Reshaping a nanobody against 3-hydroxybutyryl-CoA dehydratase

Our target is a 3-hydroxybutyryl-CoA dehydratase from Bacteroidota, possibly a single domain of it: MEFINLKTPLNTNDFEVGQKFLFGPISLSEQEIIEFAKINDPLPFHIDTNVAQKSVFKSLVASGSQLFTVFYKNQVIPIIGHTIIAGLEINNWKFLLPVFPNQPYIPSLTITYIKFNTIKKHAAVKWFYEFKSAKYELVQSLEITSLHKIS

Our starting binder is a nanobody: QVQLVESGGGLAQAGGSLRLSCAASGRTFSDYNMAWFRQPPGKEREFVAAGFLVNGYTYYADSVKGRFTISRDNAKNTVYLQMNSLKPEDTAVYYCAAFRNFISLRGRGVDYWGQGTQVTVSS

A model of the two together, with the target as the first chain:
Amino acid sequence: MEFINLKTPLNTNDFEVGQKFLFGPISLSEQEIIEFAKINDPLPFHIDTNVAQKSVFKSLVASGSQLFTVFYKNQVIPIIGHTIIAGLEINNWKFLLPVFPNQPYIPSLTITYIKFNTIKKHAAVKWFYEFKSAKYELVQSLEITSLHKIS
Amino acid sequence: QVQLVESGGGLAQAGGSLRLSCAASGRTFSDYNMAWFRQPPGKEREFVAAGFLVNGYTYYADSVKGRFTISRDNAKNTVYLQMNSLKPEDTAVYYCAAFRNFISLRGRGVDYWGQGTQVTVSS
């Protein structure tokens, strides 16, 4: 496991409904898109640029889950991962616009619901993810509910 | 250690312009994303603008978008806020902030805060 040296982690007692977190942009290279898709989502328009150019997308496009996966791994887990007991739900994953290679996508994260259980020392927390283009158009959104320890 | 000192505040008329500066001391300025927050009279501190190191990406609160511009000069260790088309509701103490990874719109994730500079916009 790589050490995260750039972050101040948050603890579960720091969470408040309505908190919104802003992150720097994420960009995916063509190679990253192709390699991810070969393993996880081997549809031709995610792997073969010639096929992708002839598709409705007119370009190579990332697998739907890739942008979230990269964001979660690189930016979310370092801040809150130490509190996570379990994932509970993923809901309302919307793929509104394509994710193209070498374009910036801006993630934000909002806490929309918390239910504390002080007896069992945990909280169920709903996280709303948004990814916007450089023009501030919504590209993807999803909701993740996870269980967090209070320690 | 990073210390941030704002300057350029003062009195402006509605429709006017001001340019705020935030001078950073410390050898790690170029490693930080920068932001501006403000605290209007009798209200809580609110987000104004952020400038990220990656690709020079900027983000603005809706209330200032199109009127304010954040920029930085790494050679001078200075971040700026150009404020155009000022309104009386822009009256506030303006704070410079440095952060590494993320920022909440309430100021969580800020590593260093400046002392603030007063901006007053009269009608």
């Amino acid at each position: 496991m790589e050490f995260i040296n750039l972050k101040t982690p948050l603890n579960t007692n720091d969470f408040e409904v309505g908190q919104k977190f802003l992150f720097g942009p994420i960009s995916l290279s063509e190679q990253e898109i192709i390699e991810f898709a070969k393993i996880n989502d081997p549809l031709p328009f995610h792997i073969d640029t010639n096929v992708a150019q002839k598709s409705v997308f007119k370009s190579l496009v990332a697998s739907g889950s890739q942008l979230f996966t990269v964001f979660y791994k690189n930016q979310v887990i370092p801040i809150i991962g130490h509190t996570i007991i379990a994932g509970l739900e993923i809901n309302n994953w919307k793929f509104l616009l394509p994710v193209f290679p070498n374009q910036p996508y801006i993630p934000s994260l909002t806490i929309t619901y918390i239910k504390f259980n002080t007896i069992k020392k945990h909280a169920a927390v709903k996280w709303f993810y948004e990814f916007k283009s450089a023009k501030y158009e919504l590209v993807q959104s999803l909701e993740i509910t996870s269980l967090h320890k209070i320690s | 250690q990073v210390q941030l000192v704002e300057s350029g505040g003062g009195l402006a008329q509605a429709g006017g312009s001001l340019r705020l500066s935030c001078a950073a001391s410390g050898r790690t300025f170029s490693d930080y994303n920068m932001a501006w927050f403000r605290q209007p009279p009798g209200k809580e501190r609110e987000f104004v603008a952020a400038g990220f190191l990656v690709n020079g990406y900027t983000y603005y609160a809706d209330s200032v978008k199109g009127r304010f511009t954040i920029s930085r000069d790494n050679a001078k260790n200075t971040v700026y806020l150009q404020m155009n088309s000022l309104k009386p509701e822009d009256t506030a103490v303006y704070y410079c902030a440095a952060f590494r990874n993320f920022i909440s719109l309430r100021g969580r994730g800020v590593d260093y805060w400046g002392q603030g500079t007063q901006v007053t916009v009269s009608s």

The site centres on a target strand running from Gly18 to Phe23. The binder's CDR3 loop pairs with it, backbone to backbone, while CDR2 lies over the target's Gly24, Pro25, Ile106 and Tyr136. Residues are numbered sequentially along each chain, with no antibody numbering scheme. All the structures and binding outcomes here come from computation, not measurement.

We begin with Val54Arg and Arg108Leu. Predicted binding after these changes is better than that of the starting design, so both carry forward. Binder position 54 rests on the target's Pro25 before and after. Position 108 gives up a salt bridge and a hydrogen bond to the target's Asp14, and settles against target Leu10. A hydrophobic side chain may suit that spot, but this step alone cannot divide the credit.

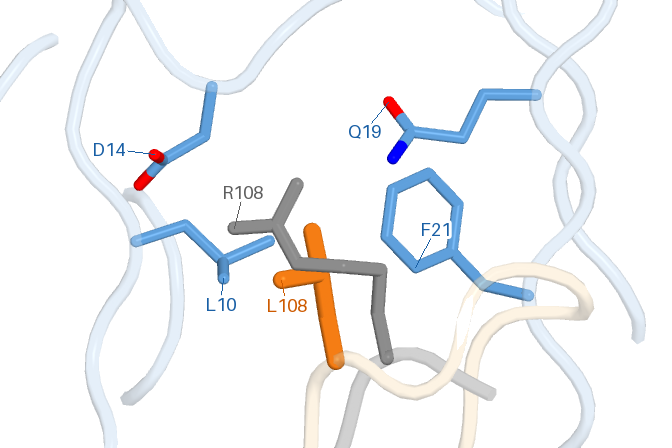
Arg108Leu, with the old side chain in gray, the new one in orange, and target residues Leu10, Asp14, Gln19 and Phe21 in blue. These views use one predicted model apiece and draw its polar contacts as dashes; only those that persist from model to model count as bonds in the text.

Next come Phe52Glu and Phe102Lys. The binder with this pair is predicted to underperform the best design so far by a wide margin. Its Phe52 normally covers the target's Leu22, Phe23 and Gly24, and its Phe102 sits among target Leu10, Phe21, Phe23 and Ile79. The variant has no reliable bound structure, plausibly because burying charges on such greasy surfaces is costly.

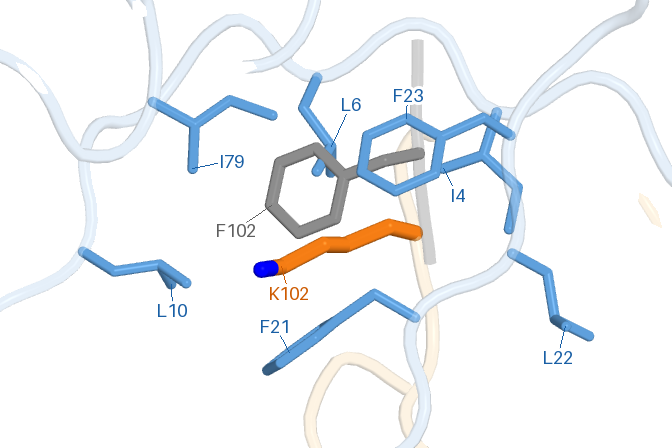
Phe102Lys among the target's Leu10, Phe21, Phe23 and Ile79.

Now take Asn55Ser and Ile103Tyr. As long as both are included, the binder is expected to fall far short of the best design so far. Beforehand, its Asn55 touches target Pro25, and its Ile103 both lies against target Leu22 and pairs with that residue's backbone. Afterwards, the binder's placement is uncertain. Tyrosine may be too bulky for the paired strand, although the serine could also contribute.

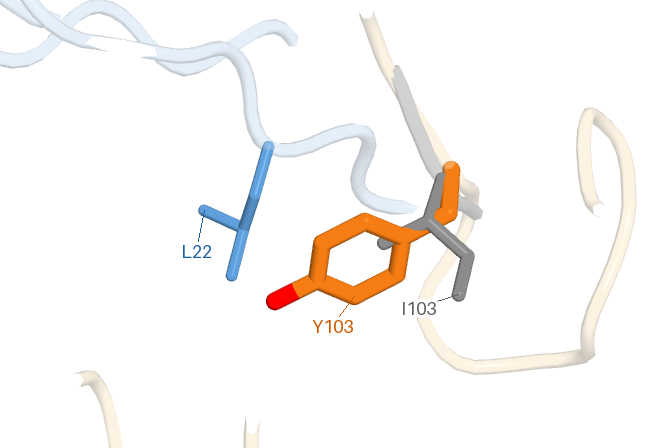
Ile103Tyr beside the target's Leu22.

With Ile103Phe and Leu108Phe installed, the design is predicted to be a far inferior binder to the best so far. Yet binder position 103 keeps its backbone bond and packing with target Leu22, and position 108 stays on target Leu10. Elsewhere, CDR2 gains contacts, but the binder's Tyr57 leaves target Pro25 and its Phe102 leaves target Leu10. The rings may shift the fit, though the contacts hardly explain so large a drop.

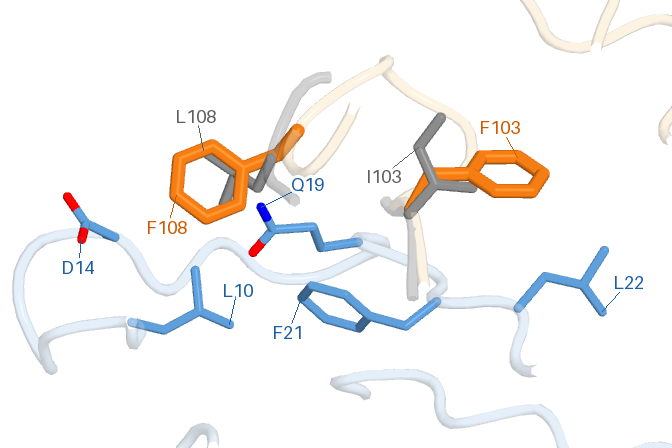
Ile103Phe and Leu108Phe with the target's Leu10, Asp14, Phe21 and Leu22.

The next step combines Tyr57Arg and Asn101Gly. Computed binding is far worse than that of the best design so far. The binder's Tyr57 spreads across target Pro25, Pro104, Ile106, Ala134 and Tyr136. Arginine keeps only Ile106 and Tyr136, albeit with a hydrogen bond to the latter. Glycine at binder position 101 gives up contact with target Leu6. Losing the broad aromatic cover is a likely cause, and a floppier CDR3 may add to it.

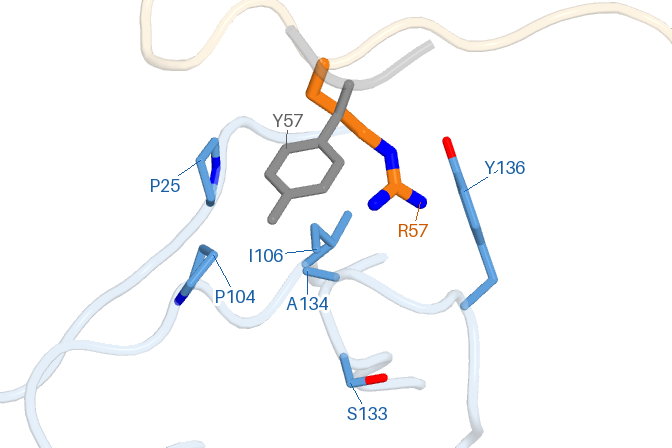
Tyr57Arg against the target's Pro25, Pro104, Ile106 and Tyr136.

Suppose Tyr57Arg comes with Asn55Arg. This binder heavily underperforms the best design so far in the prediction. Both original residues touch target Pro25, and with the arginines no dependable complex emerges. Neighbouring positive charges probably suit this largely nonpolar patch poorly. Suspicion of Tyr57Arg grows, though we have not seen it alone.

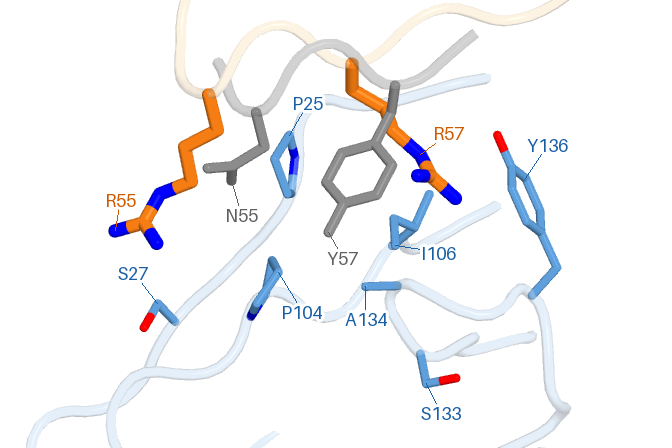
Tyr57Arg and Asn55Arg near the target's Pro25, Pro104, Ile106 and Tyr136.

We turn to Thr58Leu and Gly109Gln. As long as it carries both, the binder is predicted to trail far behind the best design so far. Its Thr58 offers a backbone hydrogen bond to target Tyr136, while its Gly109 has no lasting contact with the target. The variant cannot be placed with confidence, so contacts tell us little. Glycine allows unusual backbone angles, and CDR3 may need that freedom here.

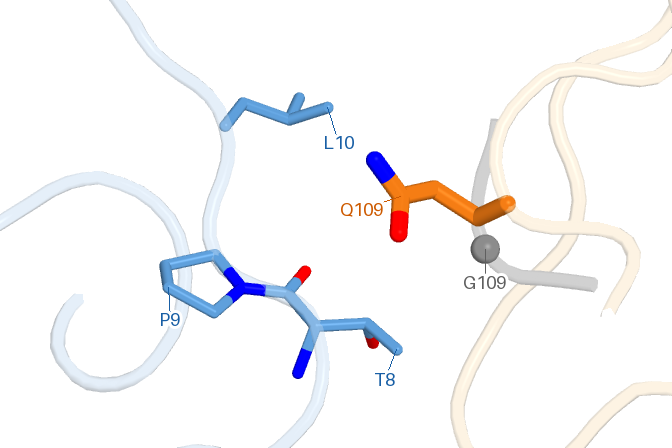
Gly109Gln near the target's Thr8, Pro9 and Leu10.

With Phe52Tyr and Leu105Tyr in place, we get a binder modelled as inferior to the best design so far. Its Tyr52 keeps the old contacts, reaches target Pro25 and hydrogen bonds to the backbone of target Phe23. Its Tyr105 holds on to target Lys20 but loses target Leu22. Perhaps the hydroxyl at 52 sheds water at a cost, or the ring at 105 fits awkwardly. Either way, an added hydrogen bond guarantees nothing.

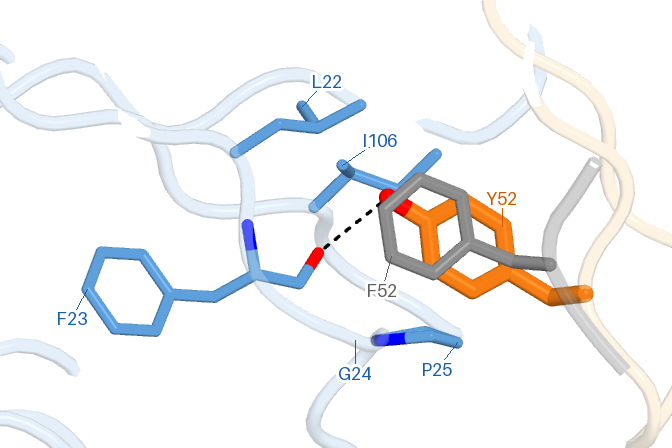
Phe52Tyr over the target's Leu22, Phe23, Gly24 and Pro25.

Now consider Phe52Val with Asn55Arg. Predicted binding after these changes is much worse than that of the best design so far, and no trustworthy bound arrangement appears. Valine is probably too short to cover target Leu22 through Gly24 as phenylalanine does. However, the binder's Arg55, beside target Pro25, also featured in an earlier large loss, so either change could be responsible.

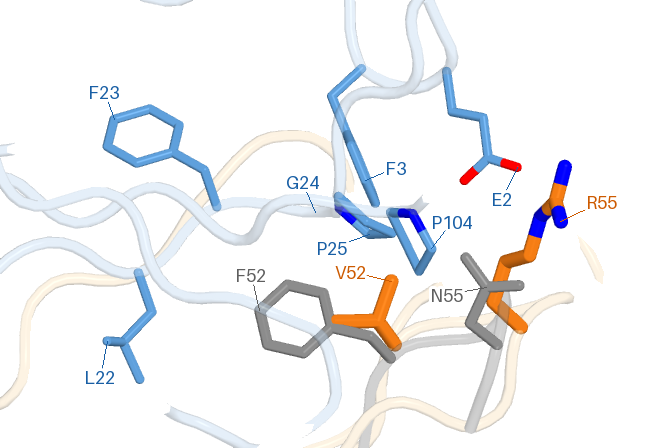
Phe52Val and Asn55Arg with the target's Leu22, Phe23, Gly24 and Pro25.

The next change, Arg54Val, restores a starting residue. The binder with it is predicted to match the best design so far, and Arg54 stays. Either side chain leans on target Pro25. Because this variant differs from the start only by Arg108Leu, we can now infer that the leucine supplies the gain in our first step.

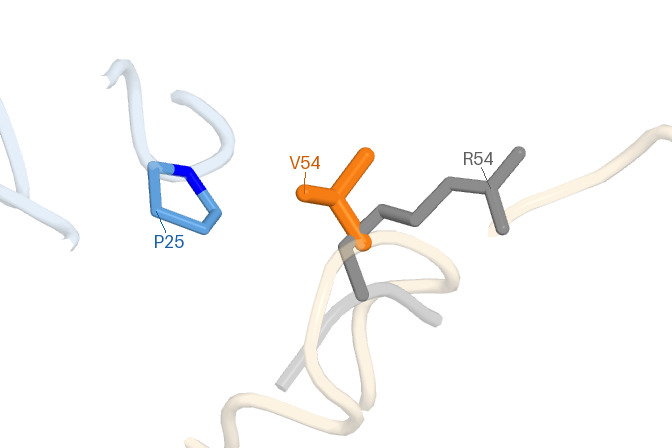
Arg54Val beside the target's Pro25.

Back in CDR3, we have Asn101Leu and Phe102Val. As long as both are included, the binder is expected to track the best design so far closely, and neither is kept. Its Val102 still meets target Phe21, Phe23 and Ile79 but no longer reaches Leu10. Position 101 trades target Leu6 for Ile79. A smaller hydrophobic residue seems acceptable at 102, though the neighbouring leucine might be compensating.

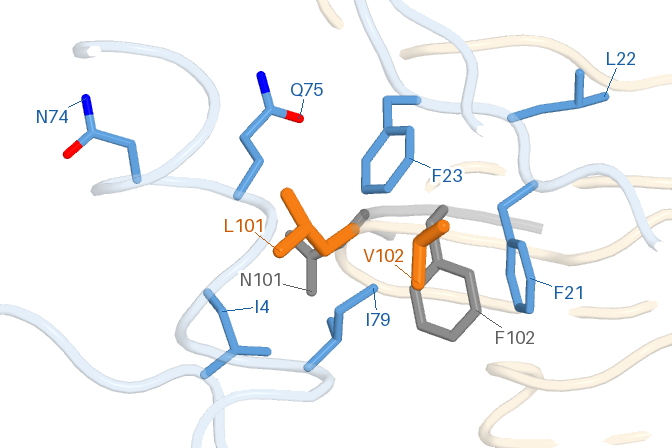
Phe102Val and Asn101Leu near the target's Phe21, Phe23, Gln75 and Ile79.

With Leu105Thr installed alone, the design is predicted to prove a superior binder to the best so far, and it takes over that role. Threonine loses leucine's contact with target Leu22, but preserves the backbone pairing with target Lys20 and adds a side-chain hydrogen bond to that same backbone. The binder's Ser104 and Arg106 also come against target Gln19. A small, strand-favoring residue with a hydroxyl plausibly fastens the pairing more snugly.

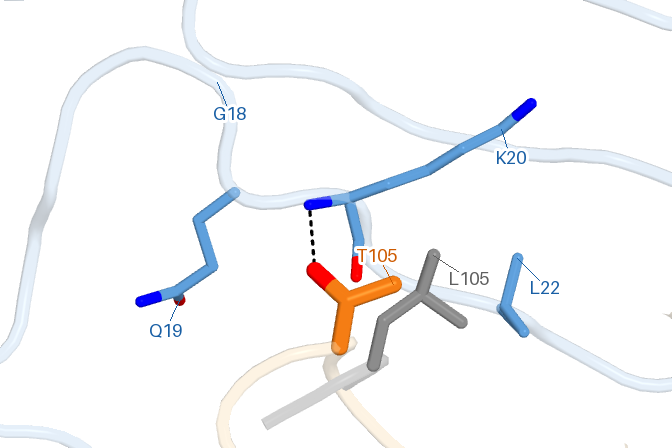
Leu105Thr alongside the target's Gly18, Gln19, Lys20 and Leu22.

On that background come Asn101Gly and Phe102Val. Computed binding is on par with that of the best design so far, which stays unchanged. Binder position 101 only grazes the target either way, and Val102 again keeps target Phe21, Phe23 and Ile79. So valine apparently needs no leucine beside it. Since Gly101 is tolerated here, Tyr57Arg looks the likelier cause of their earlier joint loss.

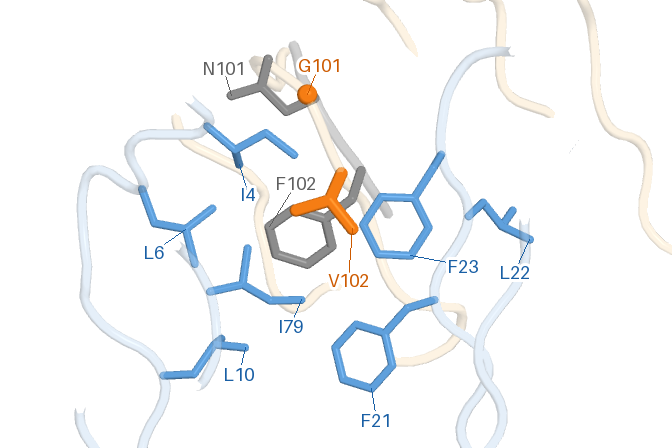
Phe102Val and Asn101Gly with the target's Leu10, Phe21, Phe23 and Ile79.

Next are Phe52Leu and Thr58Leu. The binder with these leucines is predicted to underperform the best design so far. Its Leu52 loses target Leu22 and merely brushes Phe23 and Gly24, while its Leu58 gains a backbone hydrogen bond to target Tyr136. The missing ring is the visible explanation, but Leu58 has now appeared in two weaker predictions and cannot be cleared.

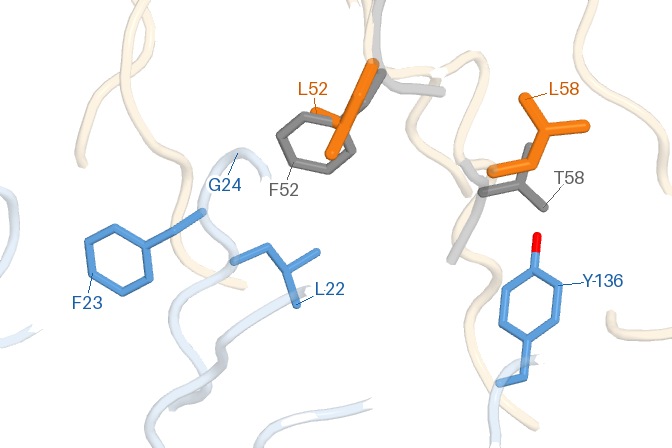
Phe52Leu and Thr58Leu with the target's Leu22, Phe23, Gly24 and Tyr136.

What about Asn55Leu? With this change included, the binder is expected to stay level with the best design so far, so asparagine remains. Asparagine only skims target Pro25, whereas leucine rests against both Pro25 and target Pro104. The extra contact brings no clear benefit, perhaps because it lies at the rim of the interface.

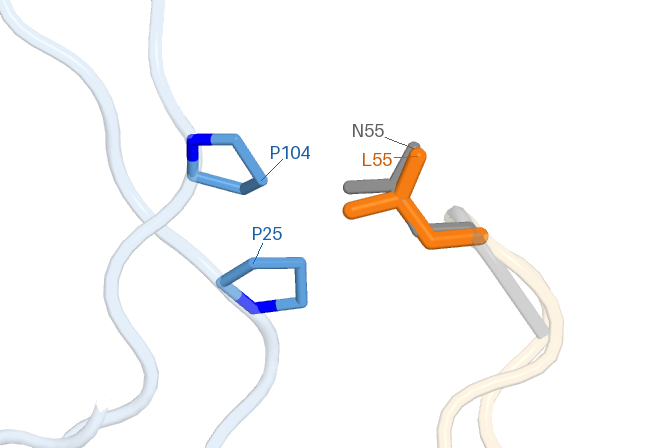
Asn55Leu next to the target's Pro25 and Pro104.

With Thr105Asn and Leu108Tyr installed, the prediction is for a binder equivalent to the best design so far, and we keep neither. The binder's Asn105 retains the strand pairing and hydrogen bonds to the backbones of target Gly18 and Lys20. Its Tyr108 stays on target Leu10 and Asp14, exchanges Phe21 for Leu6, and hydrogen bonds to Asp14. Each seems to do its predecessor's job, although opposing effects could be cancelling.

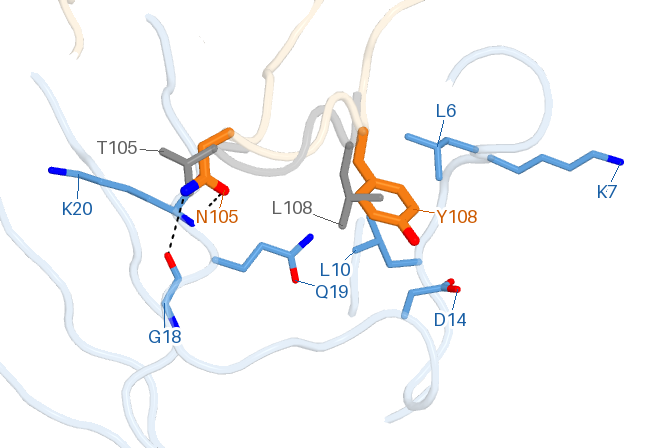
Leu108Tyr and Thr105Asn with the target's Leu6, Leu10, Asp14, Gly18 and Lys20.

Now we pair Thr58Pro with Ile103Val. Predicted binding is better than that of the best design so far, and both changes carry forward. The binder's Pro58 makes a backbone hydrogen bond to target Tyr136, which threonine scarcely reaches in this background. Its Val103 keeps the packing and backbone pairing with target Leu22. Proline may steady the backbone, and valine may fit the strand more neatly, but neither is tested alone.

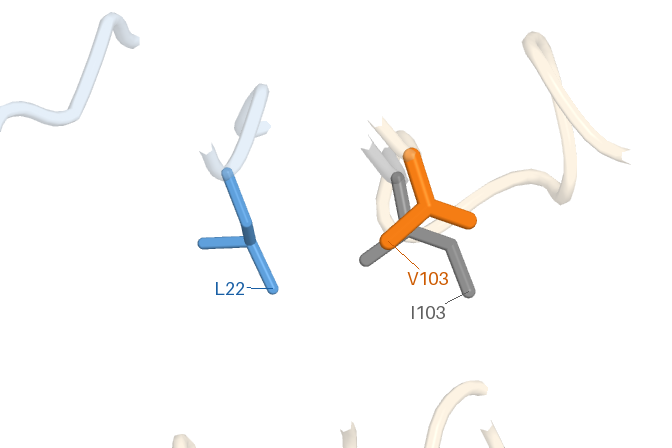
Ile103Val beside the target's Leu22.

Then come Tyr32Thr and Phe52Lys. The binder with these changes is computed to underperform the best design so far. Its position 32, in CDR1, makes no persistent target contact in either form. Lysine at 52 abandons target Leu22, Phe23 and Gly24, and although the binder's Leu53 partly fills in, its Tyr57 slips off target Pro25 and Pro104. That suggests CDR2 rearranges without its ring, though an indirect effect of Thr32 remains possible.

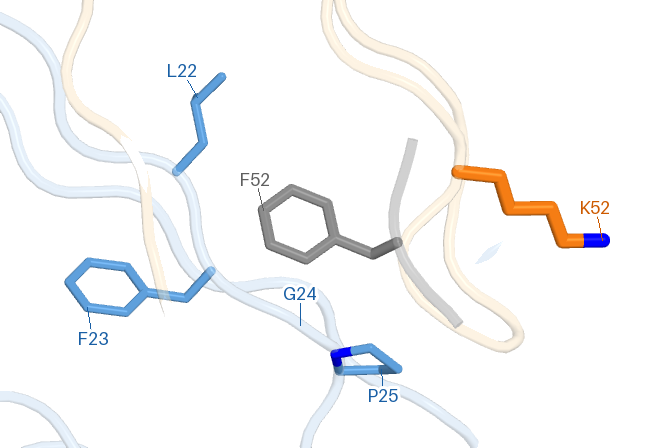
Phe52Lys by the target's Leu22, Phe23, Gly24 and Pro25.

The best design overall therefore carries Val54Arg, Thr58Pro, Ile103Val, Leu105Thr and Arg108Leu. It is predicted to bind far better than the start, with a confidently modelled interface.

Here is its sequence: QVQLVESGGGLAQAGGSLRLSCAASGRTFSDYNMAWFRQPPGKEREFVAAGFLRNGYPYYADSVKGRFTISRDNAKNTVYLQMNSLKPEDTAVYYCAAFRNFVSTRGLGVDYWGQGTQVTVSS

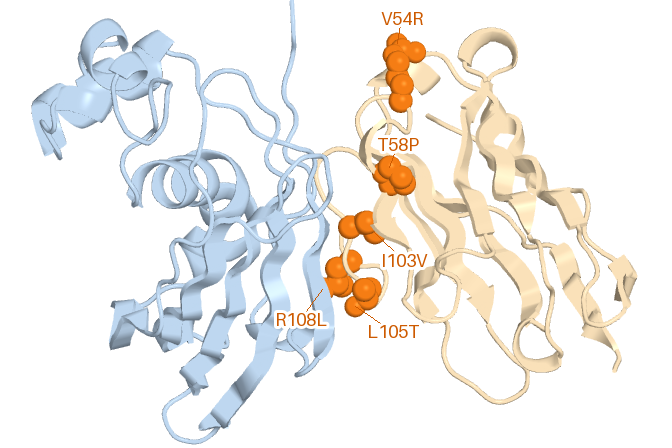
The whole final complex, with the target in pale blue, the binder in pale orange, and side chains that differ from the start as orange spheres.

So what does this target want? The predictions favor a CDR3 that pairs with the backbone of target Lys20 and Leu22, using a compact branched residue such as valine at binder position 103 and a small polar one, threonine or perhaps asparagine, at 105. They favor hydrophobic cover on target Phe21, Phe23 and Ile79 from phenylalanine or valine at 102, and leucine over arginine at 108, against target Leu10. The binder's Arg106 keeps its salt bridge to target Glu16, and its Phe47 and Tyr59 rest on target Leu22, though these positions go untested.

In CDR2, the predictions favor phenylalanine at 52 across target Leu22 to Gly24, tyrosine at 57 over target Pro25, Pro104 and Ile106, and proline at 58, at least alongside Val103. Binder positions 54 and 101 look forgiving. The things to avoid, inferred from paired changes, are charges at 52, 55, 57 or 102, smaller side chains at 52, aromatic bulk at 103, and possibly leucine at 58 or the loss of Gly109.